Minibinder mutations against a GNAT family N-acetyltransferase

The target is a GNAT family N-acetyltransferase: MALRPLNSAERALLEHLLSAEFDGAAELRAQLDRTEVVGPWAPGSVSVDLRVDEPGRHTGPSRLAPVGAAVLDEDGEYIGELLLWTDDAGRTLSALEYAWVTDDMPTVLPPVEHIWLV

The starting minibinder is: PSLKEELIALFFQYVPSYMERYIEEVINSADDFAELRELTPRVMVFVEQNIPPAEAEKLGREVEELLQ

A model of the two together, with the target as the first chain:
Amino acid sequence: MALRPLNSAERALLEHLLSAEFDGAAELRAQLDRTEVVGPWAPGSVSVDLRVDEPGRHTGPSRLAPVGAAVLDEDGEYIGELLLWTDDAGRTLSALEYAWVTDDMPTVLPPVEHIWLV
Amino acid sequence: PSLKEELIALFFQYVPSYMERYIEEVINSADDFAELRELTPRVMVFVEQNIPPAEAEKLGREVEELLQ
């Protein structure tokens, strides 16, 4: 698939997640302007694989960024979670996942105000 | 049954029903075995947050066996 830049919803969510205080957050946030979307995990999915244009350091292990992000509906019920995946031992953005516990796959990213950082 | 079908059925033995659509969608999205091996640990991370730790440990071993 052709690479594309982050759209505004993806950018806003990533900036929100990377505003959390964890080791490496600032370094990951600095990648956003050179981060491209490889493609969705499935047709219509808002979970996407990411590529950062930064050669030479793709061999370190994958890990989940240490930011918890619960997604709540308008009634305050838990409906899923945003997971931020990294490669190169936490140094390189590699995926944004919206994991859901609703009956239907979400096709729109949640707004930032429905996300509770933990 | 295919590997994907066996893997989905295995997850379904452990997870509450509201996670089943998520599991089906992510596992079925894999285009080949390499992608399946990459995506399945991601599914496990979210599943582990939603089931008792002892069951998560048992499921993890069975998943690892199935993917070998």
């Amino acid at each position: 698939m052709a690479l594309r830049p982050l759209n505004s919803a993806e950018r806003a969510l990533l900036e929100h997640l990377l505003s959390a205080e964890f080791d490496g957050a600032a370094e990951l946030r600095a990648q956003l302007d050179r981060t491209e979307v490889v493609g969705p995990w499935a047709p219509g999915s808002v979970s996407v694989d990411l590529r950062v244009d930064e050669p030479g350091r793709h061999t370190g292990p994958s890990r989940l960024a240490p930011v918890g992000a619960a997604v709540l509906d308008e009634d305050g019920e838990y409906i899923g979670e945003l997971l931020l995946w990294t490669d190169d031992a936490g140094r390189t953005l590699s995926a944004l996942e919206y994991a859901w516990v609703t009956d239907d796959m979400p096709t729109v990213l949640p707004p930032v105000e429905h996300i509770w950082l933990v | 049954p295919s590997l994907k079908e066996e893997l989905i059925a295995l997850f379904f033995q452990y997870v509450p029903s509201y996670m089943e659509r998520y599991i089906e969608e992510v596992i079925n999205s894999a285009d080949d075995f390499a992608e399946l091996r990459e995506l399945t640990p991601r599914v496990m991370v979210f599943v582990e947050q939603n089931i008792p730790p002892a069951e998560a440990e048992k499921l993890g071993r069975e998943v690892e066996e199935l993917l070998q």

Every statement about binding here comes from a prediction, and the structures too are computed rather than measured.

The first step, F46I in the binder's third helix, is predicted to diminish binding sharply relative to the starting design, which serves as the reference until a better one replaces it. The binder's F46 lies against target E81, A99 and V101, whereas the isoleucine variant cannot be placed reliably on the target. A shorter, branched side chain probably cannot cover this patch as a flat ring does.

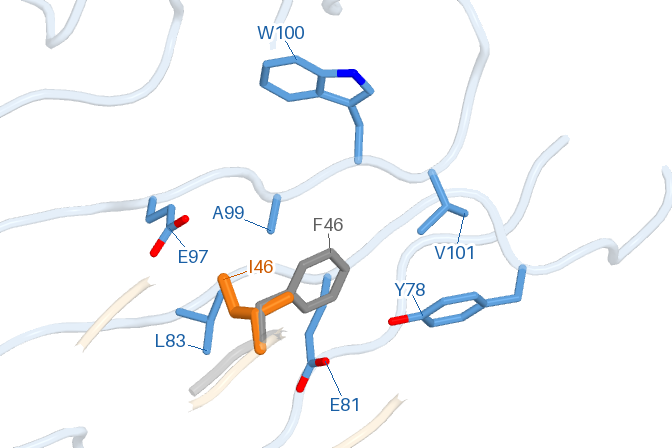
F46I overlaid on the reference pose, with the old side chain in gray, the new one in orange and target residues, including E81, A99 and V101, in blue. These views use one predicted model apiece and draw its polar contacts as dashes; only those that persist from model to model count as bonds in the text.

With V26L, in the second helix, predicted affinity is much lower. The binder's valine rests against W41 in a target loop, and with leucine no dependable binding mode emerges. Both side chains are hydrophobic, so the likely problem is the extra length or different branching beside the tryptophan.

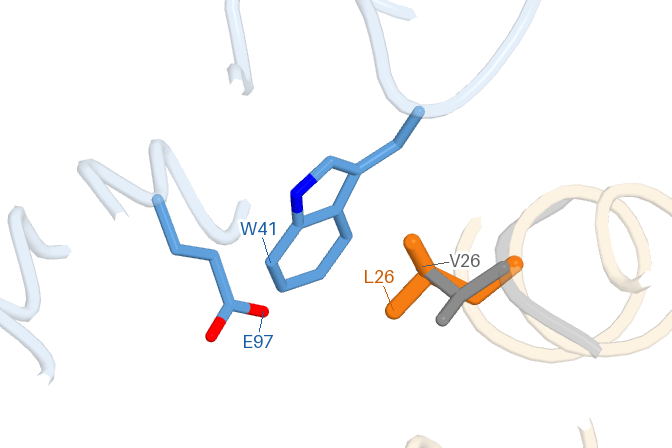
V26L overlaid on the reference pose, beside target W41 and E97.

Q13K+E25T+S29G+T40A is predicted to diminish binding greatly. In the reference, binder E25 leans on target W100, and binder S29 hydrogen-bonds to the backbone of target W41 while touching A42. The binder's Q13 and T40 make no lasting contact. The variant's placement is uncertain. Glycine removes the serine hydroxyl and may loosen the helix, but the loss cannot be assigned to one mutation.

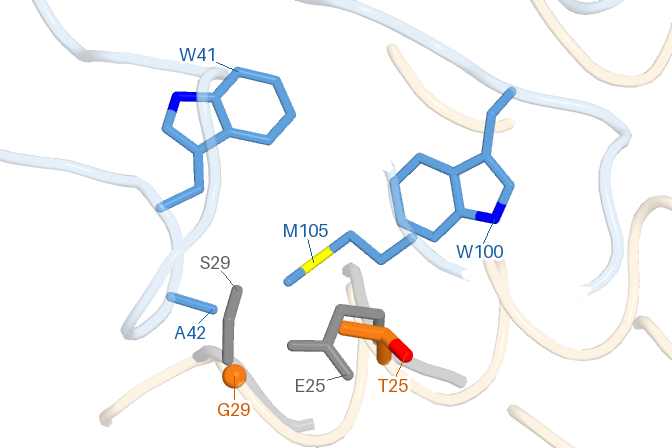
E25T and S29G on the reference pose, with target W41, A42, W100 and M105.

S29K alone gives a far lower predicted affinity. Lysine replaces the small hydroxyl-bearing residue that meets the target's W41 backbone, and no clear complex results. A long, charged side chain is plausibly a poor fit so close to that loop.

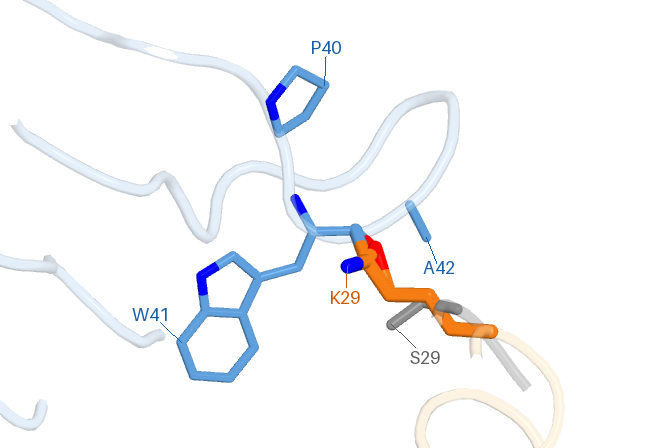
S29K next to target P40, W41 and A42.

R21K, in the second helix, leaves predicted affinity about the same. The arginine only grazes target W100 and D103, while the lysine settles against D103. Trading one long, positive side chain for another seems to matter little here, and the reference stays.

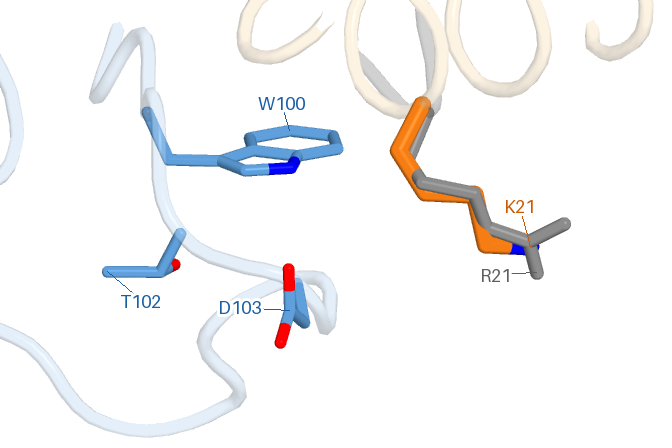
R21K with target W100, T102 and D103.

The next step, N50H in the third helix, is predicted to boost binding. The asparagine has no consistent partner, but the histidine sits against Y78 in a target loop. Its ring probably extends the interface by offering a flat surface to the tyrosine. N50H is carried forward in the new reference.

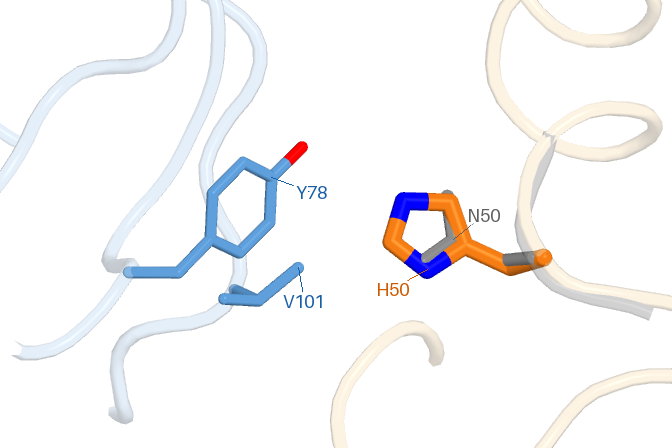
N50H with target Y78 and V101.

For R21K+Y22I+R42D+F46Y, predicted affinity is far below that of the new reference. There, binder R21 now hydrogen-bonds to the target's D103 backbone and pairs with D104. Binder Y22 hydrogen-bonds to target E97 and covers A99 and W100, binder R42 lies against target W41 and W85 with a salt bridge to D49, and binder F46 also reaches target L83. The variant has no reliable placement. Losing the tyrosine hydroxyl and putting an acid near target D49 are plausible causes, though neither is isolated here.

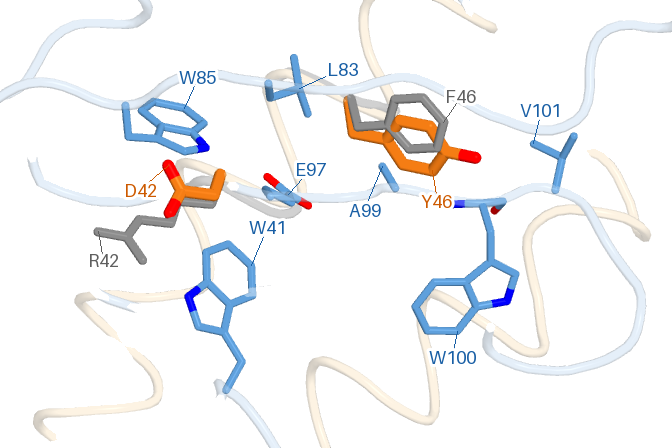
F46Y and R42D on the reference pose, with target residues including W41, W85, A99 and V101.

By itself, R42E in the third helix is predicted to diminish binding severely, and no convincing complex forms. Arginine suits this site because it can lie along the target's W41 and W85 rings while countering the charge of D49. Glutamate is shorter and would be expected to repel that aspartate.

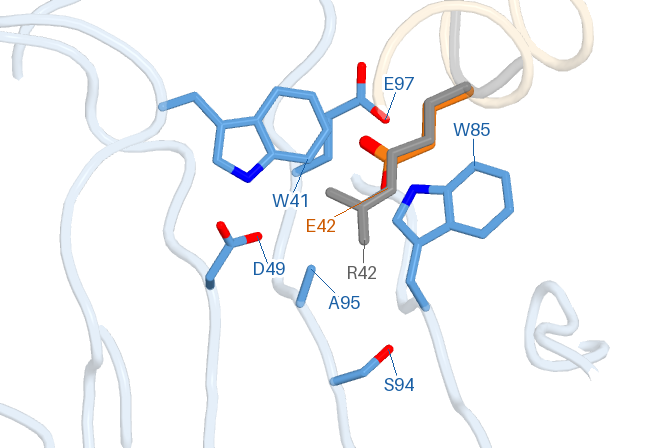
R42E on the reference pose, near target W41, D49, W85 and E97.

E25V+L39Y+F46G+H50F makes predicted affinity much lower. All the replaced binder residues touch the target: E25 at W100, L39 at W41, F46 around A99, and H50 at Y78. Where the variant would sit is unclear. Removing the F46 ring is a natural suspect given F46I, but the other mutations may contribute.

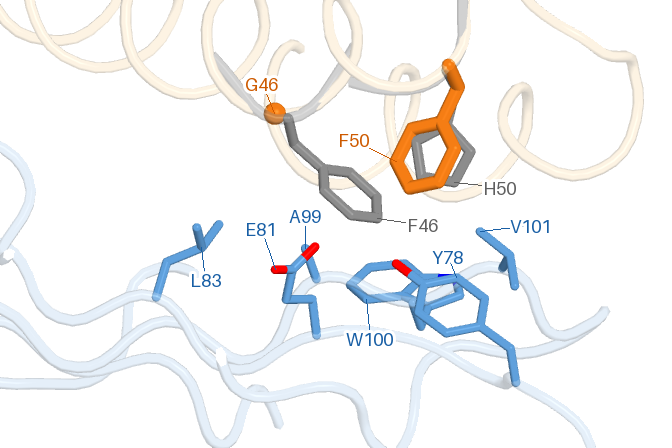
F46G and H50F on the reference pose, with target residues including Y78, E81, A99 and V101.

R42W+V45F+Q49N+H50M, all in the third helix, is predicted to diminish binding heavily. In the reference, binder V45 joins R42 against target W85, and binder Q49 only brushes target E81 and L83. The variant, which finds no well-defined position, gives up both the charge that pairs with target D49 and the ring that meets target Y78. Its bulky aromatics may also crowd W85, and these effects cannot be separated.

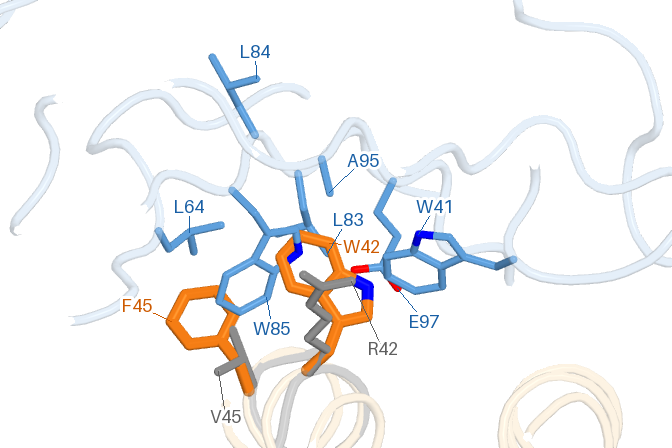
R42W and V45F on the reference pose, with target residues including W41, L83 and W85.

With R21S, predicted affinity is much higher. The arginine's salt bridge to target D104 goes, but serine keeps the hydrogen bond to the D103 backbone, nestles against that residue and adds a hydrogen bond to target W100. Binder V26 now touches W100 as well. The small polar side chain appears to let the second helix fit this part of the target more closely than arginine or lysine does. R21S joins N50H in the reference.

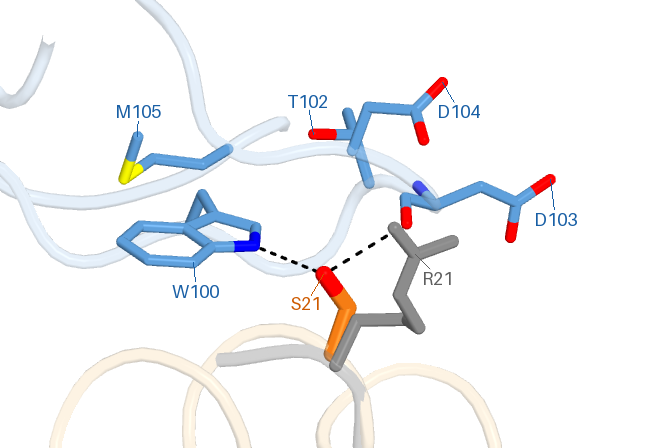
R21S with target W100, T102, D103, D104 and M105.

S21E+Y22E+L39V+R42N is predicted to diminish binding by a wide margin. It replaces the binder's hydrogen-bonding serine and tyrosine, shortens the leucine on target W41 and removes the partner of target D49, leaving no trustworthy bound structure. New acids near target E97 and D103 may add repulsion, although no single cause is established.

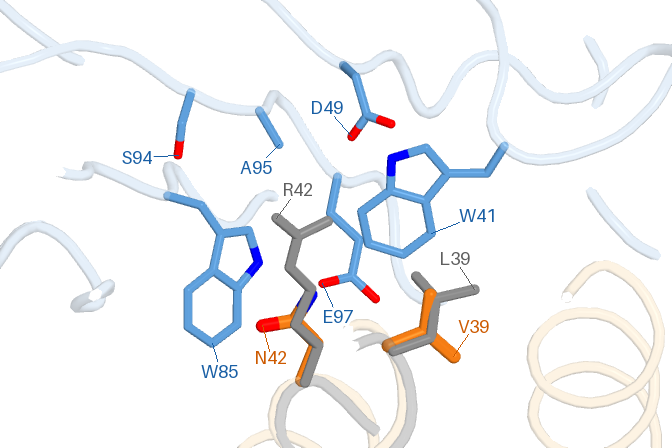
R42N and L39V on the reference pose, with target residues including W41, D49 and W85.

E6R+V15A+M19L+L39M yields a higher predicted affinity. Binder positions 6, in the first helix, and 15, in the following loop, have no persistent target contact before or after. Binder L19 skims target W100 and V101, where methionine skimmed only V101, and binder M39 rests on target W41 as leucine did. These similar contacts do not explain the gain, and the mutations all pass into the reference together.

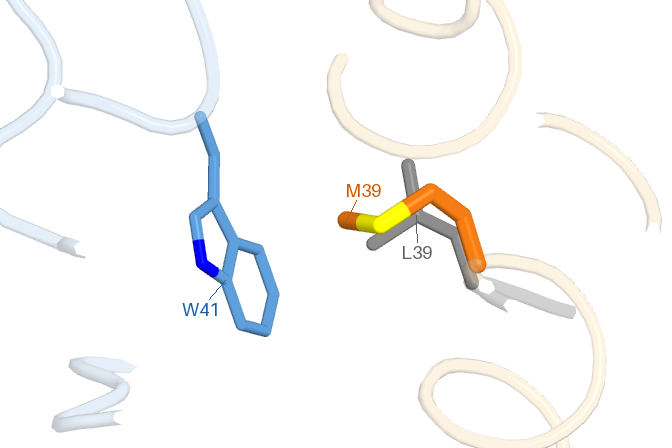
L39M beside target W41.

Q49M, in the third helix, makes no appreciable difference to predicted affinity. The glutamine lightly touches target L64, E81 and L83. Methionine makes firmer contact with E81, and binder F46 picks up target W100, yet the extra packing brings no clear benefit. The reference keeps Q49.

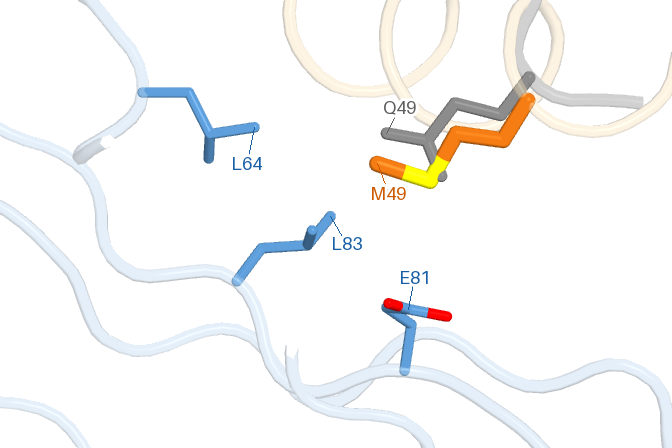
Q49M with target L64, E81 and L83.

Y22W, in the second helix, is predicted to diminish binding drastically. The tyrosine lies over target strand residues E97, A99 and W100 and hydrogen-bonds to E97, while the tryptophan variant cannot be positioned with any certainty. The larger ring lacks the hydroxyl and probably fits the space poorly, so being aromatic does not seem to be enough.

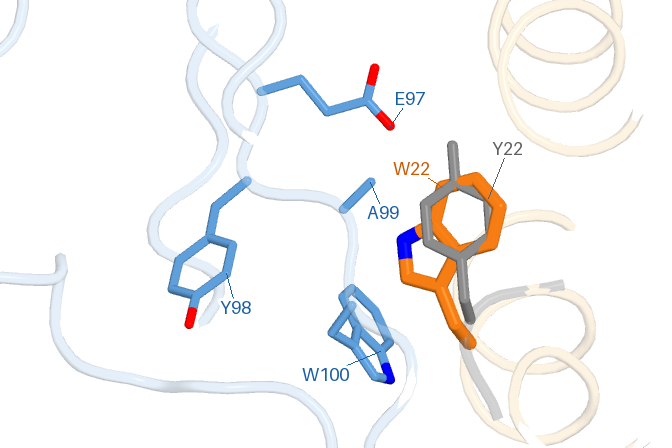
Y22W on the reference pose, with target E97, Y98, A99 and W100.

After E25V, also in the second helix, predicted affinity is essentially unchanged. Valine leans on target W100 just as glutamate does, suggesting that this contact depends on the side chain's carbon atoms more than its charge. It also makes E25V a less likely cause of the loss with E25V+L39Y+F46G+H50F. The mutation is not kept.

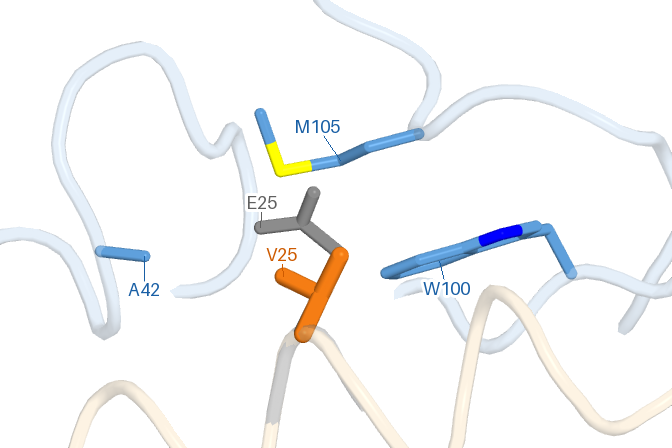
E25V with target A42, W100 and M105.

The best design overall carries E6R+V15A+M19L+R21S+L39M+N50H, with a confidently modelled interface and a much higher predicted affinity than the start. Its sequence is: PSLKERLIALFFQYAPSYLESYIEEVINSADDFAELREMTPRVMVFVEQHIPPAEAEKLGREVEELLQ

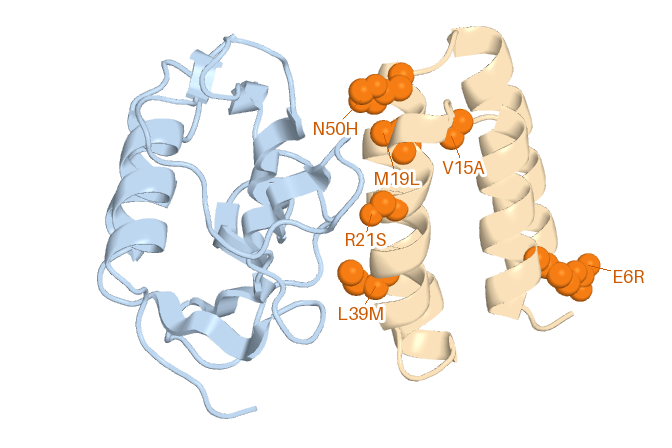
The whole final complex, with the target in pale blue, the binder in pale orange and the side chains that differ from the start as orange spheres.

Against this target, the predictions favor a binder whose second and third helices cover the target's W41, W85 and W100 while meeting the polar groups around them. On the second helix, they prefer a small hydrogen-bonding serine at 21 for target W100 and D103, tyrosine at 22 for target E97, a compact valine at 26 against target W41 and W100, and serine at 29 for the W41 backbone. Binder Y18 touches target V101, but its importance is untested.

On the third helix, the predictions favor arginine at 42 for target W41, W85 and D49, phenylalanine at 46 over target E81, A99 and V101, and histidine at 50 against target Y78. The binder's M39 and V45 supply hydrophobic contacts with target W41 and W85 respectively, though neither position is varied alone. Binder E38 sits near the like charge of target D49, with an untested effect. Binder position 25 tolerates valine, and 49 tolerates methionine. The changes to avoid, by these predictions, are an acid at 42, a long charged side chain at 29, and the seemingly conservative swaps V26L, Y22W and F46I, which keep a side chain's general character but alter its shape.